How does a small protein grip a surface that is partly oily and partly charged? This site, on a DinB-like domain-containing protein from the Terrabacteria group, is built from helices that display leucines alongside arginines and aspartates. A binder has to cover the hydrocarbon without stranding those charges away from water or a partner.

Target sequence: MELLGHLVDAEIVMSGRYRWTVSQDQPPLLGYDQDQWVARLRHNDDQPGELLAVFTALRAANLLLWQRTSADDRERVAMHAERGPESYGLMFRMLAGHDRFHLDQMLTTLRELRAAR

Starting minibinder, 65 residues: SNEYIIKLPNVVVLLAILLESKDEKLREIGEEFADEIMDVKKNVKDEDEMYKRYYELFEKYKKYV

Co-folded model of the target and the binder:
């Protein structure tokens, strides 16, 4: 449940970042404490099917936005305090890389659990 | 293309739900899903085809949730 909750939280945060970056001139990128969000938002109290539904709806909304934005929109930047400017296009692609990381992590964990049996 | 990579999170979320289920039957189904994902990753060289195959597996397994 912690991984599922983290994925929902990441999608929520990125939903805001996409929209601010497309609609404002060089907005700040607000950071968030992923571990505190998992701990404090109590995702383990939610049903997995409800989290999947929320995630699916958020991703659909973000894909609709991606599909309607132009190449120029995708070059718009937001300002990270430490990393500097990050484009909307880069943010979207980095989330895909984040998704690959989590899939690989889950598969590695499963292999390790099986080997310990 | 990137058409299917943007759907990868649905695969990740569904796999997490099944593998972490309190229901032993659903956990077993989750392991089957994971095994099919690993087989695709091992045997499919083209990344676009790999992500397409992942999404097909998502469609196959989403009925359990």
């Amino acid at each position: 449940m912690e991984l599922l909750g983290h994925l929902v939280d990441a999608e929520i945060v990125m939903s805001g970042r996409y929209r601010w970056t497309v609609s404002q001139d060089q907005p700040p990128l607000l950071g968030y404490d992923q571990d505190q969000w998992v701990a404090r938002l109590r995702h383990n109290d939610d049903q997995p099917g409800e989290l999947l539904a929320v995630f699916t709806a958020l991703r659909a909304a973000n894909l609709l936005l991606w599909q309607r934005t132009s190449a120029d929109d995708r070059e718009r930047v937001a300002m990270h305090a430490e990393r500097g400017p990050e484009s909307y296009g880069l943010m979207f692609r980095m989330l895909a890389g984040h998704d690959r990381f989590h899939l690989d992590q889950m598969l590695t964990t499963l292999r390790e659990l099986r080997a310990a049996r | 293309s990137n058409e299917y990579i943007i759907k990868l999170p649905n695969v990740v979320v569904l796999l997490a739900i099944l593998l972490e289920s309190k229901d032993e039957k659903l956990r077993e189904i989750g392991e089957e899903f994971a095994d099919e994902i690993m087989d695709v990753k091992k045997n499919v060289k083209d990344e676009d085809e790999m992500y397409k195959r992942y999404y097909e597996l998502f469609e196959k397994y989403k009925k359990y949730v």

The binder's first helix lies along the target's hydrophobic face, which includes Leu4, Leu7, Leu52, Phe55 and Leu103. Its second helix adds packing and salt bridges to target Asp104, Arg114 and Arg117, and its third contributes tyrosines. Each step mutates the best binder so far, called the parent. All structures and binding effects here are computed, not measured.

Is the V13F variant a stronger binder than the starting design? Prediction: no, about equivalent. Binder Val13, in the first helix, sits against target Leu4, Leu7, Leu52 and Phe55. Phenylalanine also reaches target Leu51, but binder Ile17 loses its contact with Leu4, so the gain and loss may cancel. The starting design remains the parent.

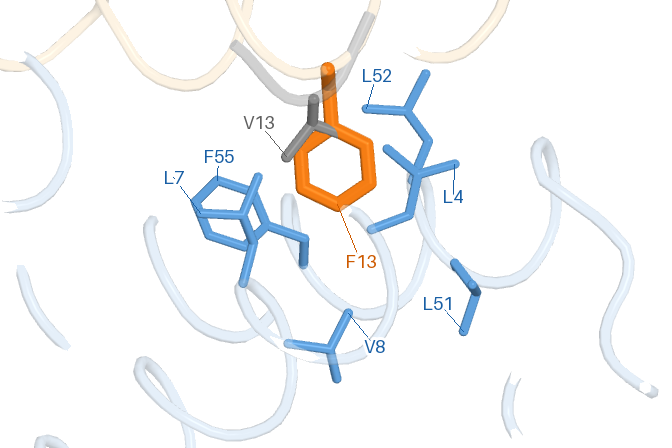
V13F among target Leu4, Leu7, Leu51, Leu52 and Phe55, with the old side chain gray, the new one orange and target residues blue. Each close-up shows one of several predicted models, with close polar atoms joined by dashes; the text follows the consensus of the predictions, so the two can differ.

What is the net effect of V12I+V13F+Y51H? Prediction: a gain in binding. In the binder's first helix, Ile12 keeps valine's contacts with target Leu7 and Leu103 and adds Asp99, while Phe13 again reaches target Leu51. In its third helix, His51 only grazes target Arg100, where tyrosine packed. No single mutation can take the credit, and all three pass into the new parent.

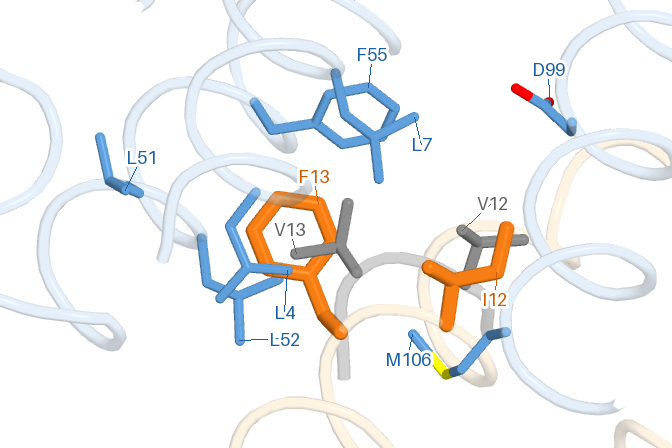
V12I and V13F with target Leu4, Leu7, Leu51, Phe55 and Asp99.

Imagine a binder that differs from this parent only by P9G. How would its affinity compare? Prediction: higher. Binder Pro9, in the first helix, rests against target Phe55 and Asp99. Glycine trades that packing for a backbone hydrogen bond to Asp99, and binder Ile12 gains target His102 and Met106. Removing proline's ring frees a backbone NH and plausibly lets the helix settle closer. P9G is kept.

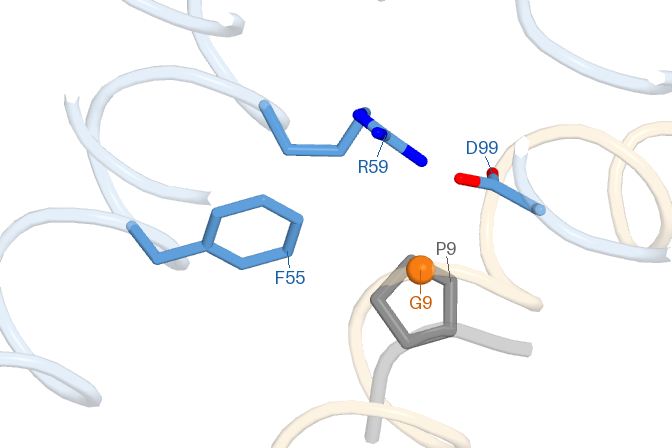
P9G beside target Phe55, Arg59 and Asp99.

Suppose L8W+A16V+M38D goes in. What happens to binding? Prediction: it decreases sharply. In the parent, Leu8 lies against target Asp99 and Arg100, Ala16 hardly reaches the target, and second-helix Met38 covers target Leu107 and Arg111. The variant cannot be placed reliably, so it offers no contacts to compare. A bulky tryptophan or a charge beside leucine could be responsible. None of these mutations is kept.

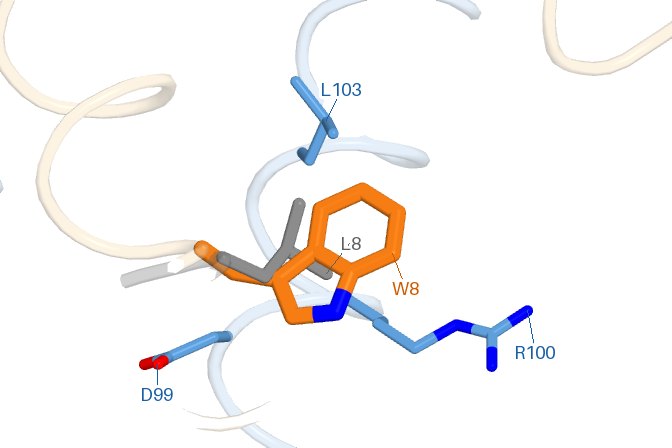
L8W with target Asp99, Arg100 and Leu103.

Does H51Y favour binding or disfavour it? Prediction: it favours binding. This restores the binder's original third-helix tyrosine. Both side chains only brush target Arg100, so the contacts do not explain the gain, though it suggests that histidine was a passenger in the earlier triple mutation. Tyr51 returns to the parent.

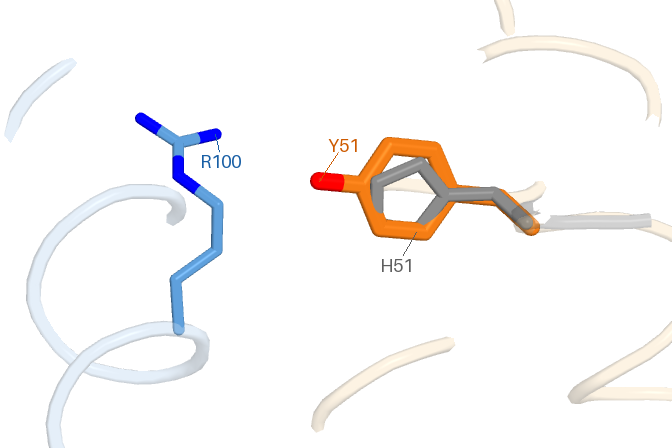
H51Y next to target Arg100.

Does the I5V variant bind more strongly than the parent? Prediction: no, about equally. Near the start of the first helix, either side chain touches target Ala96, and with valine in place, binder Ile6 picks up target Phe92. Isoleucine's extra carbon seems dispensable here. The parent is unchanged.

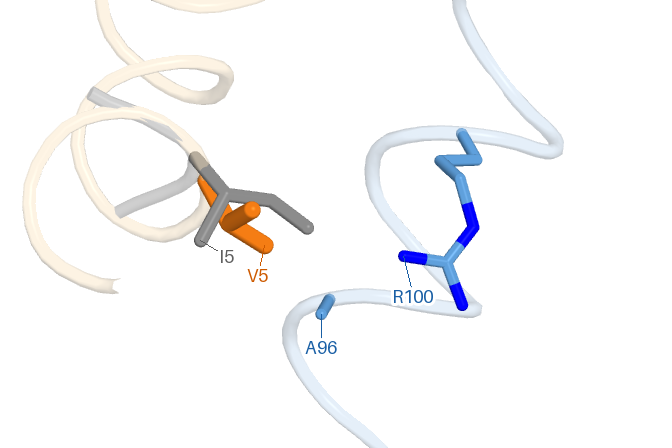
I5V near target Ala96 and Arg100.

What is the net effect of giving the parent A16L? Prediction: a gain in binding. From the binder's first helix, Ala16 scarcely reaches target Leu3, Leu4 and Met106, whereas leucine packs against them all. It probably fills a hydrophobic gap while still suiting a helix. Elsewhere, binder Ile6 gains target Trp66 and binder Lys7 gains target Leu63, although binder Ile12 lets go of Met106. A16L is carried forward.

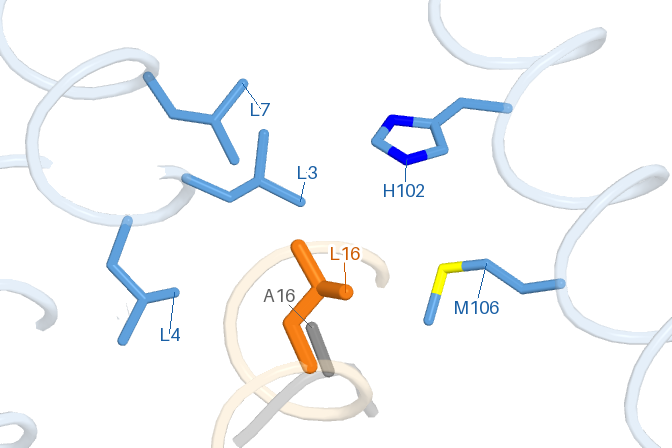
A16L among target Leu3, Leu4, Leu7, His102 and Met106.

If L14F were the only difference from the parent, how would affinity compare? Prediction: much lower. Binder Leu14, in the first helix, only skims target Leu52, and phenylalanine finds no lasting target contact. Binder Glu3 and Lys7 both lose target Leu63, hinting that the ring disturbs how the helix sits. The parent keeps leucine.

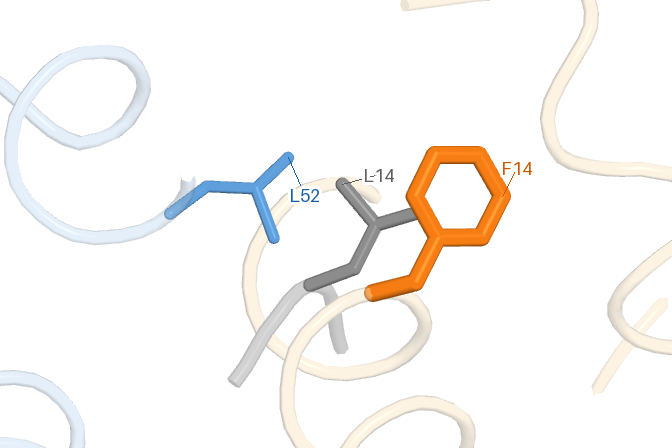
L14F beside target Leu52.

What happens to binding when G9V is introduced? Prediction: it falls steeply. Valine touches target Phe55, but the binder's backbone hydrogen bond to target Asp99 disappears, as does the packing of binder Ile6 against target Arg59. With both proline and valine trailing glycine, the likely lesson is that a close backbone approach matters more here than side-chain packing. Glycine stays.

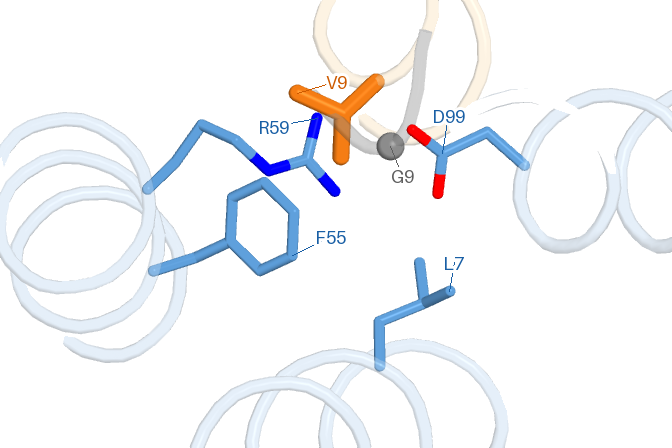
G9V with target Leu7, Phe55, Arg59 and Asp99.

Does I12T help binding or hinder it? Prediction: neither, it seems. Binder Ile12 lies against target Asp99, His102 and Leu103. Threonine hydrogen-bonds to the backbone of Asp99 and touches target His102 and Met106. In this partly polar spot, a satisfied hydroxyl may make up for lost hydrocarbon. The parent retains isoleucine.

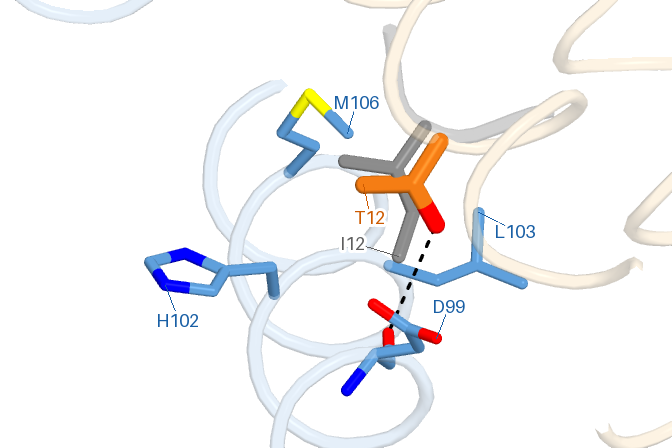
I12T among target Asp99, His102, Leu103 and Met106.

Is the L14K variant a stronger binder than the parent? Prediction: no, far weaker. Lysine, like leucine, makes only glancing contact with target Leu52. The losses appear earlier in the helix, where binder Glu3, Ile6 and Asn10 stop packing against target Leu63, Arg59 and Thr56, respectively. Leucine may support the binder's own structure, and it stays in place.

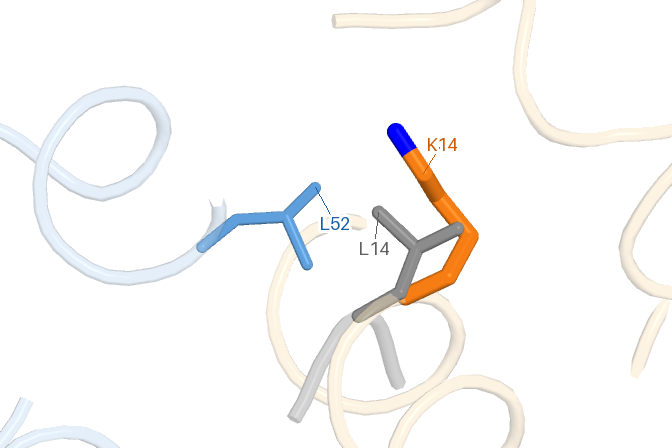
L14K near target Leu52.

What does F13L do to binding overall? Prediction: a large net loss. The parent's Phe13 nestles among target Leu4, Leu7, Val8, Leu51, Leu52 and Phe55. Leucine no longer reaches Val8 or Leu51, and the start of the helix loses contacts with target Leu63 and Trp66. The ring appears to fit this parent well and is retained. Since valine matched it in the starting design, its value may depend on the surrounding mutations.

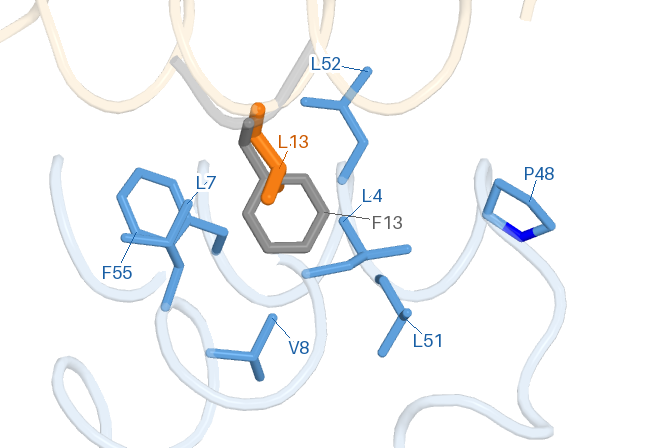
F13L among target Leu4, Leu7, Val8, Leu51, Leu52 and Phe55.

Picture the parent with only I6M changed. How would its affinity compare? Prediction: lower. Binder Ile6, early in the first helix, packs against target Arg59, Leu63 and Trp66. Methionine preserves the backbone hydrogen bond to Arg59 and the Leu63 contact, but swaps the other packing for target Phe92. The compact, branched isoleucine probably fits this patch better, so the flexible replacement gains nothing from its reach. I6M is dropped.

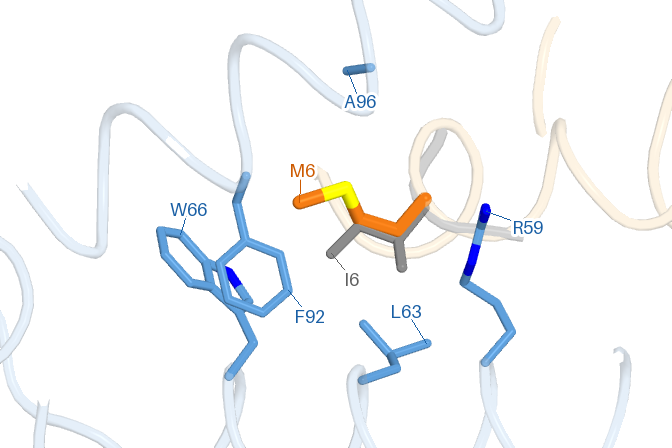
I6M with target Arg59, Leu63, Trp66 and Phe92.

Suppose the parent receives L15V. What happens to binding? Prediction: it decreases greatly. Both residues touch target Met106 from the first helix, so the local contact does not account for the drop. Farther away, binder Glu3 and Lys7 lose target Leu63, and binder Ile6 loses target Trp66. Valine's shorter reach or weaker preference for helices might shift the whole segment. Leucine stays.

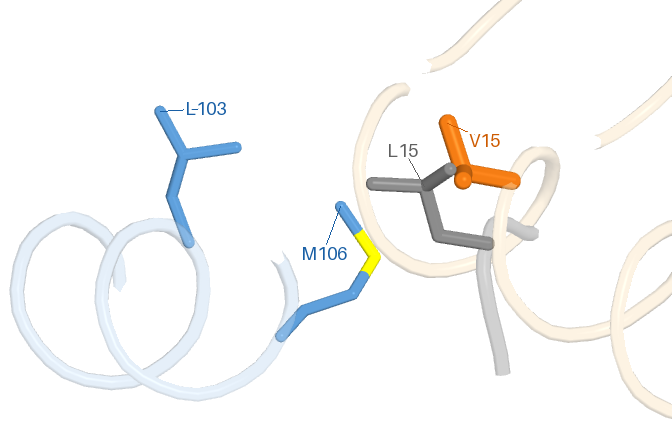
L15V beside target Leu103 and Met106.

Does L15R+I17M+K41L favour binding or disfavour it? Prediction: it strongly disfavours binding. In the parent, Leu15 meets target Met106, Ile17 meets target Leu4, Pro48 and Leu52, and second-helix Lys41 pairs with target Asp104. No trustworthy arrangement emerges for the variant. Adding charge at a hydrophobic contact and removing a salt bridge could both hurt, but their effects cannot be separated. The set is discarded.

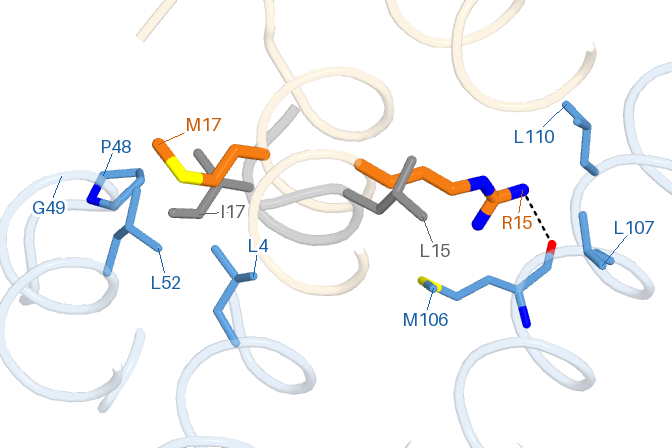
L15R and I17M with target Leu4, Pro48, Leu52, Met106 and Leu110.

Does the F13M variant bind more tightly than the parent? Prediction: no, more weakly. Methionine keeps most of phenylalanine's partners, including target Leu51, but misses target Val8, and binder Phe58 loses target Leu52. The penalty is smaller than with leucine, perhaps because methionine reproduces more of the ring's reach in this parent. Phenylalanine remains.

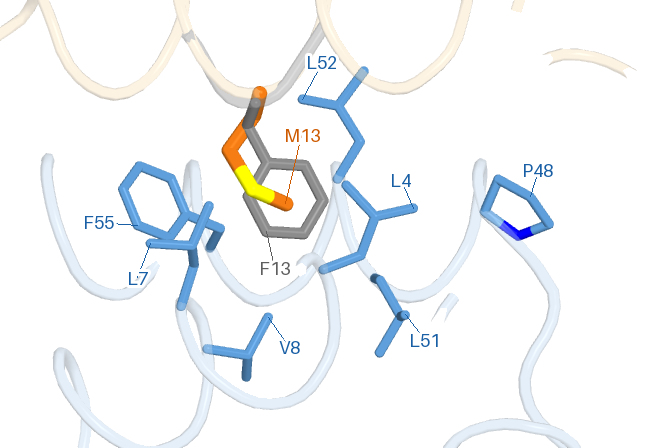
F13M among target Leu4, Leu7, Val8, Leu51, Leu52 and Phe55.

What is the net effect of N10D on binding? Prediction: essentially none. Binder Asn10, in the first helix, rests against target Thr56, and the similarly shaped aspartate does the same. The new charge seems tolerated, possibly because water can still reach it. The parent keeps asparagine.

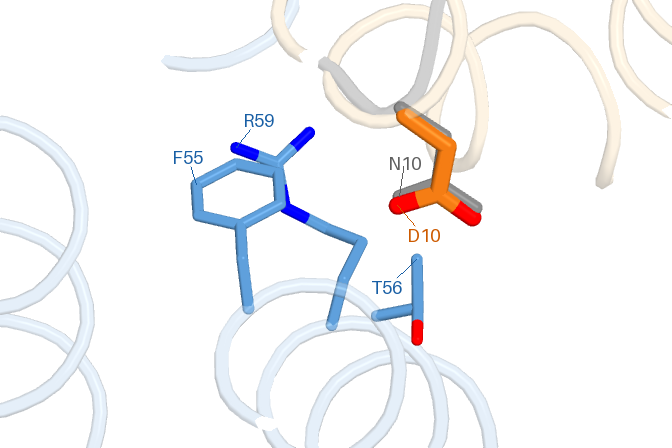
N10D near target Phe55, Thr56 and Arg59.

Imagine the parent with L14R alone. How would its affinity compare? Prediction: lower. Arginine packs against target Leu52, which leucine only grazes, yet binder Glu3, Ile5 and Ile6 lose packing with target Leu63, Arg100 and Arg59, respectively. As with phenylalanine and lysine, replacing this leucine appears to unsettle the start of the helix, though the added contact may soften the cost. L14R is not kept.

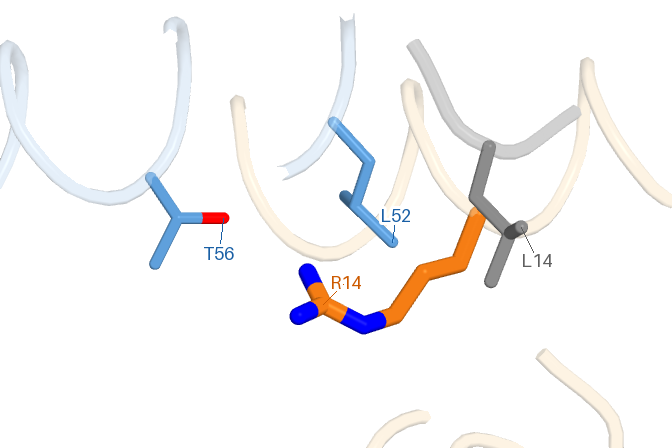
L14R beside target Leu52 and Thr56.

The best design overall carries P9G+V12I+V13F+A16L and is predicted to bind far better than the start.

Final sequence: SNEYIIKLGNVIFLLLILLESKDEKLREIGEEFADEIMDVKKNVKDEDEMYKRYYELFEKYKKYV

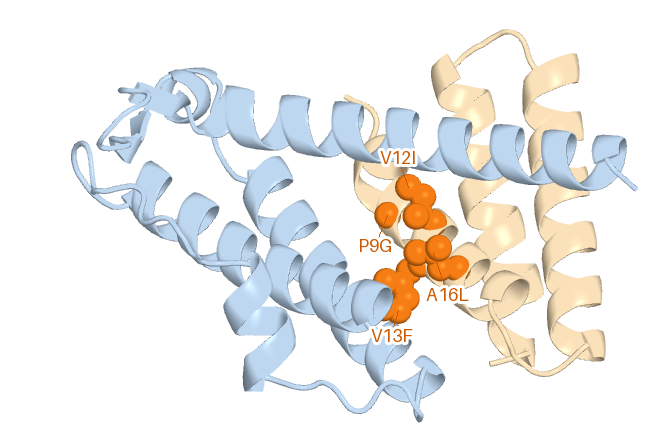
The final complex, with the target pale blue, the binder pale orange and side chains that differ from the start as orange spheres.

So what does this target want? The predictions favour a closely seated first helix with well-fitted hydrophobic side chains. On the binder, that means glycine at position 9, whose backbone bonds to target Asp99, and leucine at 16, covering target Leu3, Leu4 and Met106. In that setting, phenylalanine at 13 suits the leucine-rich pocket, and isoleucine at 6 suits the patch by target Leu63 and Trp66. Leucine is preferred at binder positions 14 and 15, and tyrosine over histidine at 51, for reasons their direct contacts leave unclear. The second helix retains salt bridges to target Asp104 and Arg114, though no step tests them alone.

The predictions leave room on the binder for valine at 5, aspartate at 10 or threonine at 12. They argue against proline or valine at 9, methionine at 6, leucine or methionine at 13, and valine at 15. They also disfavour phenylalanine or a positive charge at 14, a reminder that a residue making little contact with the target is not necessarily free to change.